# Mutating a minibinder against an Eggerthellaceae CBS-domain regulator

The starting design is a 92-residue minibinder that rests its first and third helices against a predicted transcriptional regulator with C-terminal CBS domains from Eggerthellaceae. All structures and binding outcomes here are computed, and none is measured.

Target sequence, possibly one domain of the protein: MANNVGQTASASHAALDSRNEASVILGRNVTRLRKQAKITKQKFALMVDVGRPFLNRIENGTADPRLSVILRLAEALETTPQELLTDPGEAPVQNAPKRHARLI

Starting design: GLRELLREAERHTVELQEVIRTAADEPAGVRRIRELVEILKRLRDEVERRLRNGEVPDPKLRNEFEVEALALRFFIRRGEEALAAAARRAAQ

In silico complex, binder last:
């Protein structure tokens, strides 16, 4: 199944995304932190006791997980729910230079 | 060897998750959770010691050890939380 995301990826998408903003932020942070820890999706799904398809939706920003799942995700990644829900647009120690390059 | 340590860690973390899911409200389940938490702490210390001492030189295996150490820390916290919850129920 091809995922058609072309309509929403251009510069014309400065308007608010129709996606759930919190879910998108969560998915990006989970993906980033899981990959930084070098944990496979399969291992991570087992750790946090979710199905692999649900983890895929979480990371894609298309899931609406219960708070208890968000807490398990944060705990497994040794971070906080606040960090998982913080917009990467804040310039934390992670050095998000691609965001700065876009703004300059 | 080193791979048996990883398998032992995985076996016990899987059992802990299952006991928490199915038996955390029962005295035998609580006893098993306490036992498993102690086992996981020993395994975490050994995995971390070997990493610290350079005993896992292969980069792929070293990554597996690092992931397992993180998993062990996570499950230790899960088990301690389950024990704390059981203690609160017993005090009511």
């Amino acid at each position: 199944m091809a995922n058609n995301v072309g309509q929403t990826a251009s510069a014309s998408h400065a308007a608010l995304d129709s996606r759930n903003e919190a879910s998108v932020i969560l998915g990006r942070n989970v993906t980033r932190l899981r990959k930084q820890a070098k944990i496979t999706k399969q291992k991570f799904a087992l750790m946090v006791d979710v199905g692999r398809p649900f983890l895929n939706r979480i990371e894609n920003g298309t899931a609406d997980p219960r708070l208890s799942v968000i807490l398990r995700l944060a705990e497994a990644l040794e971070t906080t729910p606040q960090e998982l829900l913080t917009d990467p647009g804040e310039a934390p120690v992670q050095n998000a230079p691609k965001r700065h390059a876009r703004l300059i | 060897g080193l791979r048996e340590l990883l398998r032992e860690a995985e076996r016990h973390t899987v059992e802990l998750q299952e006991v928490i899911r199915t038996a955390a409200d029962e005295p035998a389940g609580v006893r098993r959770i306490r036992e498993l938490v102690e086992i996981l702490k020993r395994l975490r210390d050994e995995v971390e010691r070997r990493l610290r001492n350079g005993e896992v030189p292969d980069p792929k295996l070293r990554n597996e050890f690092e992931v397992e150490a993180l998993a062990l820390r996570f499950f230790i916290r899960r088990g301690e939380e389950a024990l704390a919850a059981a203690a609160r129920r017993a005090a009511q």

Binder helix 3 makes most of the contacts. Its A71, F74 and F75 gather around target M47, while E68 pairs with target K43, and R73 and R77 with target E78. Binder E81 lies near the like-charged target E75. From helix 1, Q17 hydrogen-bonds to the target backbone at L46 and M47.

## Step 1: T13Y/L70R

Binder T13, in helix 1, has no steady contact, and L70, in helix 3, lies against target I39 and E78. The double mutant ranks far better and becomes the working design. Y13 hydrogen-bonds to target K43, while R70 forms a salt bridge with target E78 and a hydrogen bond to the L77 backbone. Binder E10 also pairs with K43. The added polar contacts probably help, though neither mutation is isolated.

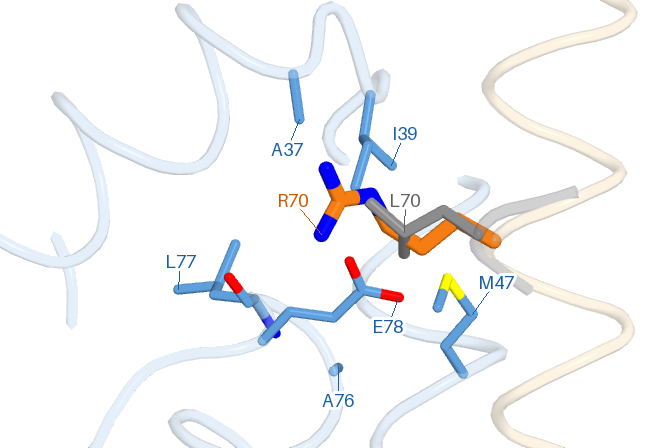
L70R, with the old side chain gray, the new one orange, and target residues including I39, L77 and E78 blue. In every panel, a dashed line is a polar contact in that particular model; the text follows the consensus of the predictions, so the two can differ.

## Step 2: V67M/R78V

In helix 3, V67 touches target I39, and R78 now pairs with target E75. Predicted binding hardly changes, so the working design stays. M67 extends to target T40 and K43, whereas V78 has no steady partner. The gain and loss may cancel.

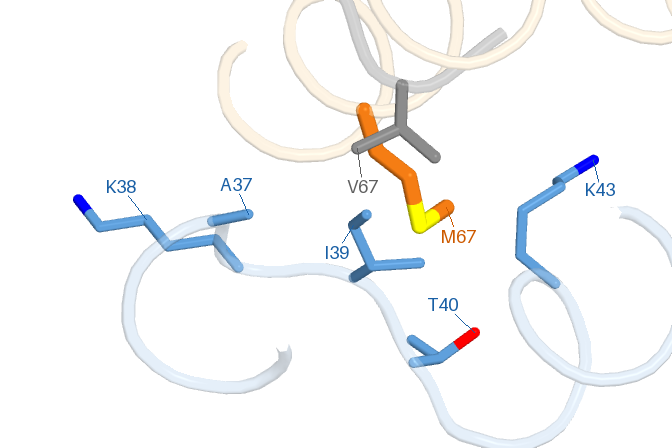
V67M beside target I39, T40 and K43.

## Step 3: E68V/R70F

Hydrophobic side chains replace the binder's salt bridges from E68 to target K43 and from R70 to target E78. The variant ranks far worse and cannot be placed reliably on the target. Losing both charge pairs is a plausible cause.

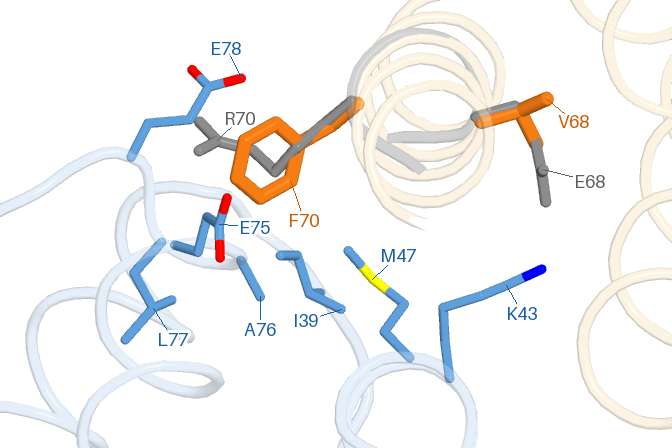
E68V/R70F laid onto the earlier pose, near target K43 and E78.

## Step 4: E10W/R70Y

Binder E10 pairs with target K43, and R70 holds the target's L77 backbone and E78. With aromatics at both positions, the design is predicted to bind far more weakly, and no trustworthy arrangement emerges. R70 is lost here too, which suggests it matters, although the bulky tryptophan may contribute.

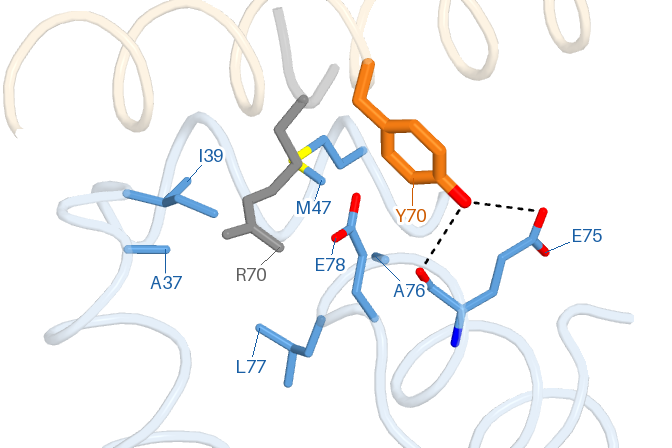
R70Y near target A76, L77 and E78.

## Step 5: Q17H/R78Y

Binder Q17 hydrogen-bonds to the target's L46 backbone and touches D49, while R78 pairs with target E75. This combination ranks far worse. H17 bonds to target D49 instead, Y78 only grazes that residue, and binder V14 leaves target L46. Since step 2 tolerates losing R78, the missing backbone bond or the tyrosine's bulk seems a likelier cause.

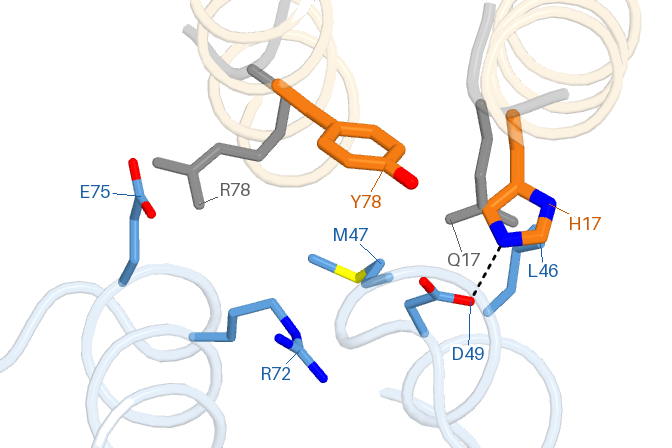
Q17H/R78Y with target L46, D49 and E75.

## Step 6: E68F/R73P

Binder E68 and R73 form salt bridges with target K43 and E78, respectively. Predicted binding is far weaker after these mutations, with no dependable placement. Both charges disappear, and proline probably disrupts helix 3 as well.

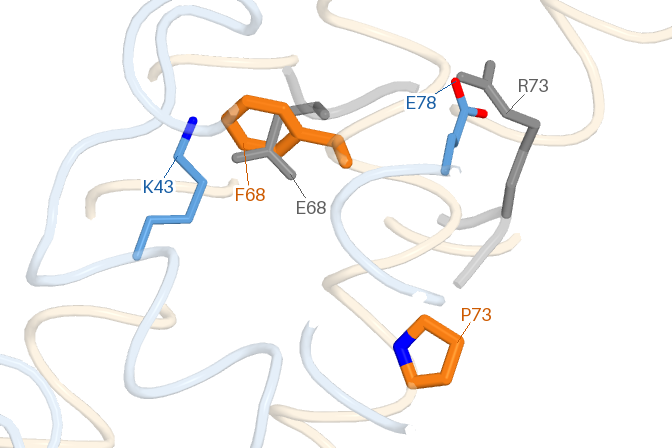
E68F/R73P with target K43 and E78.

## Step 7: F75N/E81R

In helix 3, F75 rests on target M47 and E81 sits near target E75. The variant is predicted to bind more tightly, and both mutations join the working design. N75 hydrogen-bonds to the M47 backbone, as does binder Q17 once more, and R81 pairs with E75. Satisfying an exposed backbone group and turning repulsion into attraction could each help.

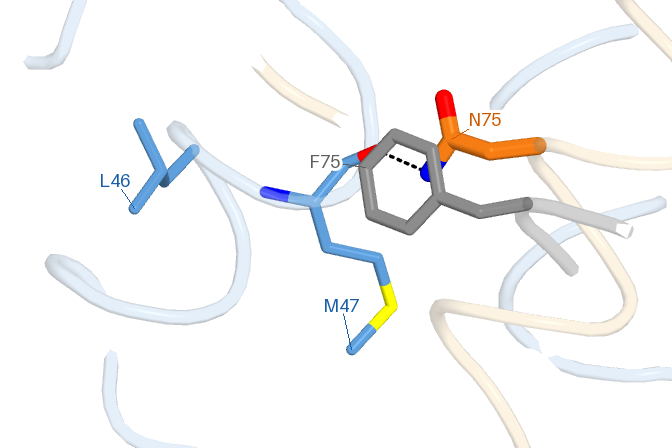
F75N beside target L46 and M47.

## Step 8: R70K/R81F

Binder R70 now touches target M47, bonds to the A76 and L77 backbone and pairs with E78. Binder R81 pairs with target E75. The ranking is about level, and neither mutation is kept. K70 retains just the salt bridge, and F81 makes no lasting contact. Positive charge may suffice at position 70, but the contacts do not explain why these losses cost so little.

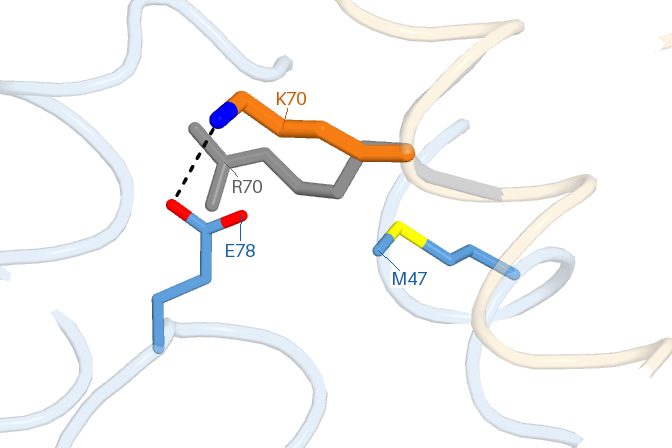
R70K near target M47 and E78, with the old binder laid onto the new pose.

## Step 9: E10Q/F74A

Binder E10 pairs with target K43 and touches L46. F74, in helix 3, spreads over target M47, V48, R72, E75 and A76. The result ranks better and becomes the working design. Q10 hydrogen-bonds to K43 and still meets L46, while A74 touches only E75 and A76. Reduced contact does not itself explain a gain; perhaps alanine lets the helix settle more comfortably, though its effect is not isolated.

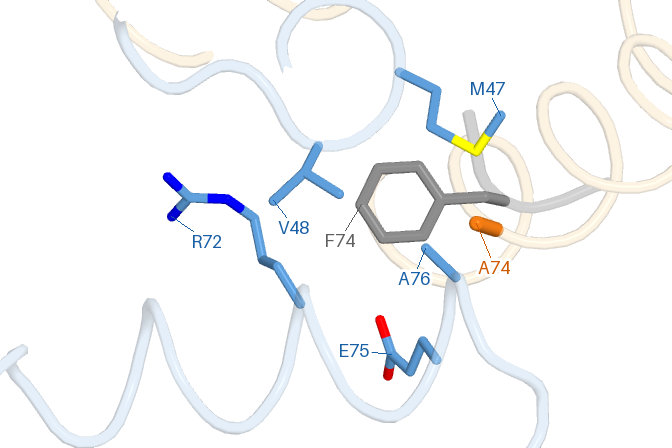
F74A among target M47, V48, R72, E75 and A76.

## Step 10: Q10M/R21K

In helix 1, Q10 bonds to target K43, and R21 pairs with target D49. Predicted binding stays much the same, as does the working design. M10 keeps contact with target L46, and K21 preserves the salt bridge. Both binder positions 10 and 13 lose their hydrogen bonds to K43, so these seem dispensable here.

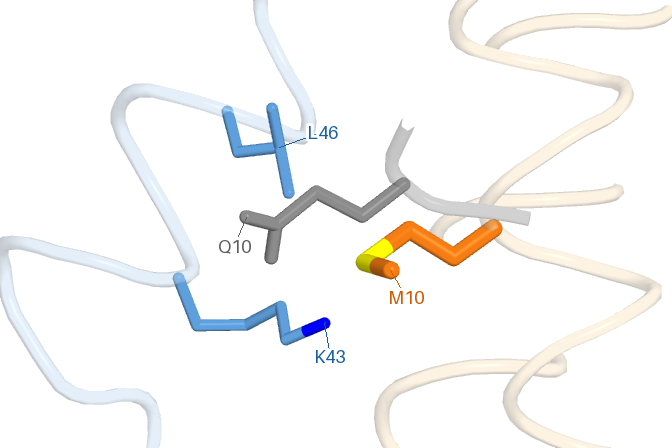
Q10M beside target K43 and L46.

## Step 11: R78Q/R81L

Binder R78 now pairs with target D49 and lies against R72, while R81 touches target L71 and pairs with E75. Replacing both ranks far worse. The binder shifts, and neither new residue holds a contact. Each arginine is spared in one earlier variant that loses the other without harm, so removing both may leave this end poorly anchored.

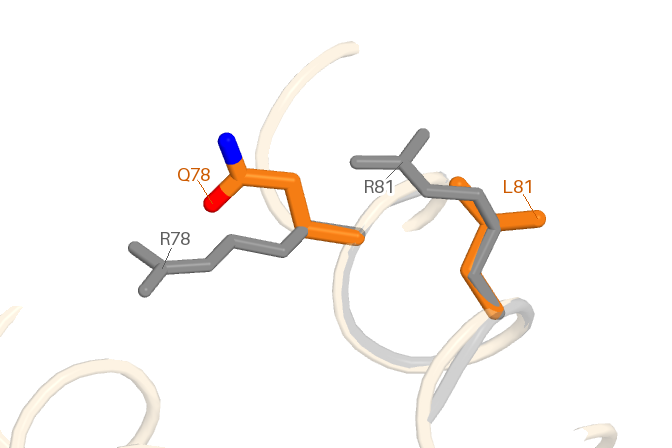
R78Q/R81L, with the old binder laid onto the new pose.

## Step 12: Q10R/R81H

Binder Q10 contacts target K43 and L46, and R81 contacts target L71 and E75. The variant ranks about even and is set aside. R10 still meets L46 but brings positive charge near K43, and H81 hydrogen-bonds to E75. Both positions appear fairly permissive.

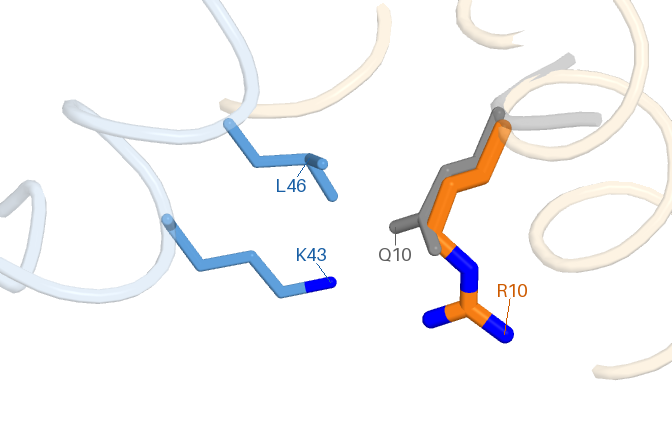
Q10R beside target K43 and L46.

## Step 13: R21N/R81K

Binder R21 and R81 pair with target D49 and E75, respectively. There is little change in predicted binding, and the working design stands. N21 hydrogen-bonds to D49, and K81 keeps the bridge to E75. Both acids retain a partner, which probably accounts for the tolerance.

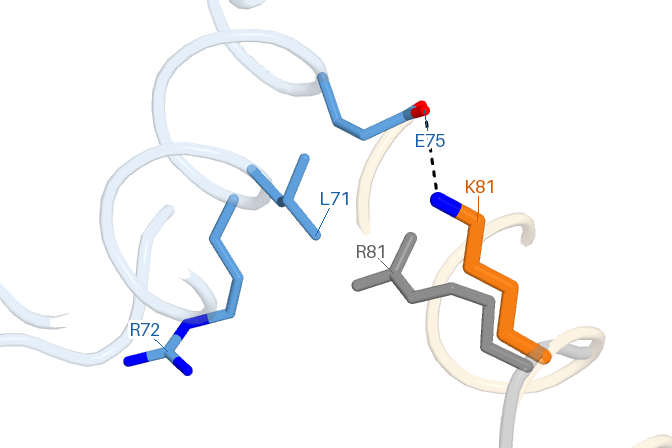
R81K near target L71, R72 and E75.

## Step 14: R21E/R70K

Binder R21 pairs with target D49, and R70 grips target E78 and the preceding backbone. The mutant is predicted to bind far more weakly, and its position on the target is uncertain. Because K70 is tolerated in step 8, repulsion between E21 and D49 is the likelier explanation.

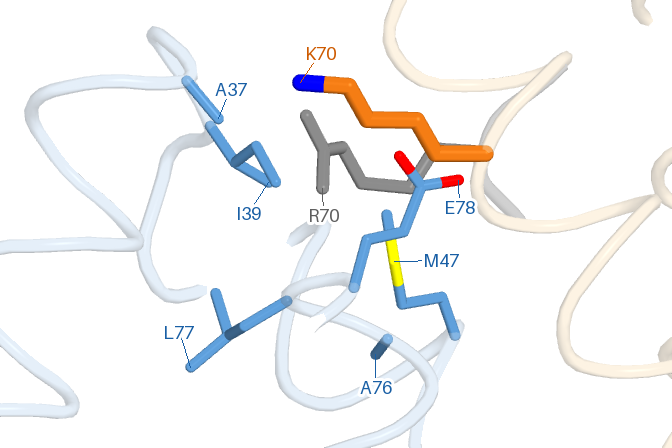
R70K laid onto the earlier pose, near target A76, L77 and E78.

## Step 15: V67E/A71M

In helix 3, V67 sits against target I39 and K43, and A71 against target M47. The pair ranks far worse and yields no reliable complex. Glutamate may be poorly suited beside the hydrophobic I39, or the longer methionine may crowd M47.

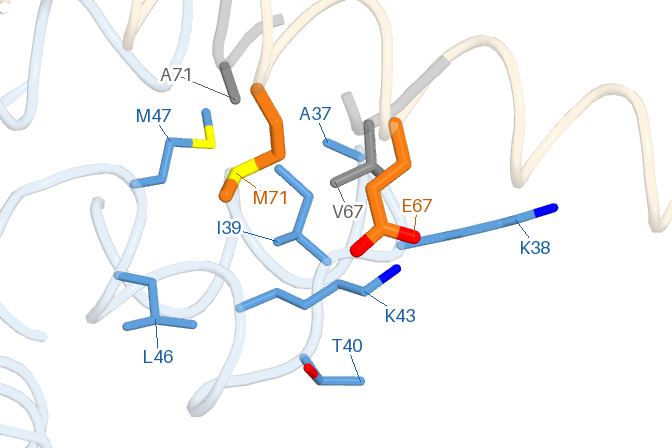
V67E/A71M with target I39, K43 and M47.

## Step 16: R73Y/R81Y

Binder R73 pairs with target E78, and R81 with target E75. With tyrosines in their place, predicted binding is far weaker. Y73 merely brushes target E75 and A101, and Y81 finds no steady partner. An aromatic at 81 is tolerated in step 8, which points tentatively to the loss of R73.

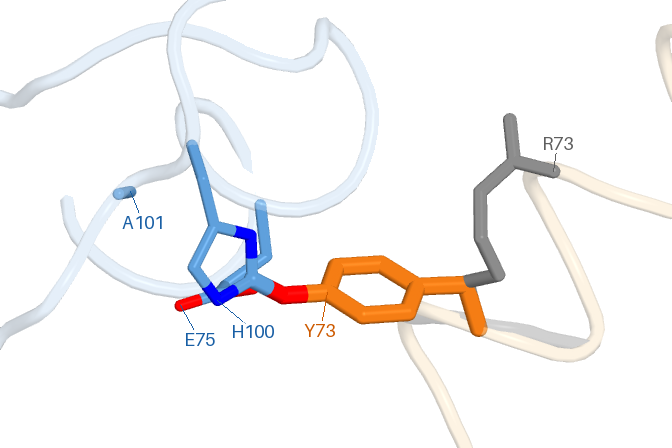
R73Y near target E75, H100 and A101, with the old binder laid onto the new pose.

## T13Y/L70R/F75N/E81R/E10Q/F74A

The best design overall carries the mutations from steps 1, 7 and 9. It ranks far better than the start, and its interface is predicted with confidence.

Final design: GLRELLREAQRHYVELQEVIRTAADEPAGVRRIRELVEILKRLRDEVERRLRNGEVPDPKLRNEFEVEARALRANIRRGERALAAAARRAAQ

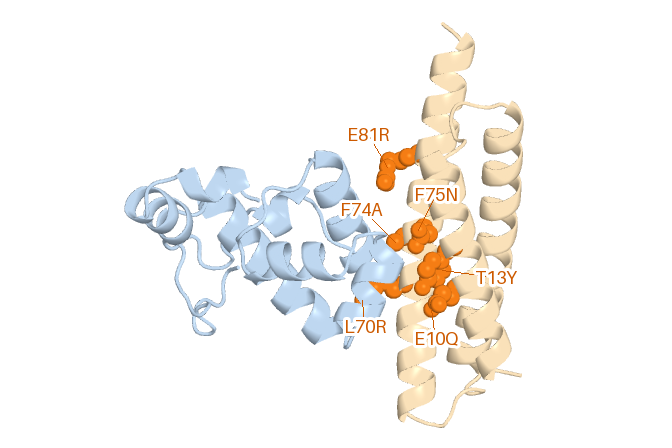
The final complex, with the target pale blue, the binder pale orange and side chains that differ from the start as orange spheres.

The predictions favor a binder that meets the target's acids with positive side chains: R70 and R73 at target E78, R81 at target E75, and R21 and R78 at target D49. Lysine appears acceptable at 21 and 81, and in one pairing at 70. Around target L46 and M47, the favored design has small A71 and A74, with Q17 and N75 bonding to the backbone. Binder V67 covers target I39, while E68 and Y13 engage target K43. Position 10 accepts several flexible side chains.

Since every mutation comes paired, the warnings are inferences. The predictions disfavor aromatics at binder 70, hydrophobic replacements for E68, proline or tyrosine at 73, an acid at 21, the pairs Q17H/R78Y and V67E/A71M, and giving up R78 and R81 together.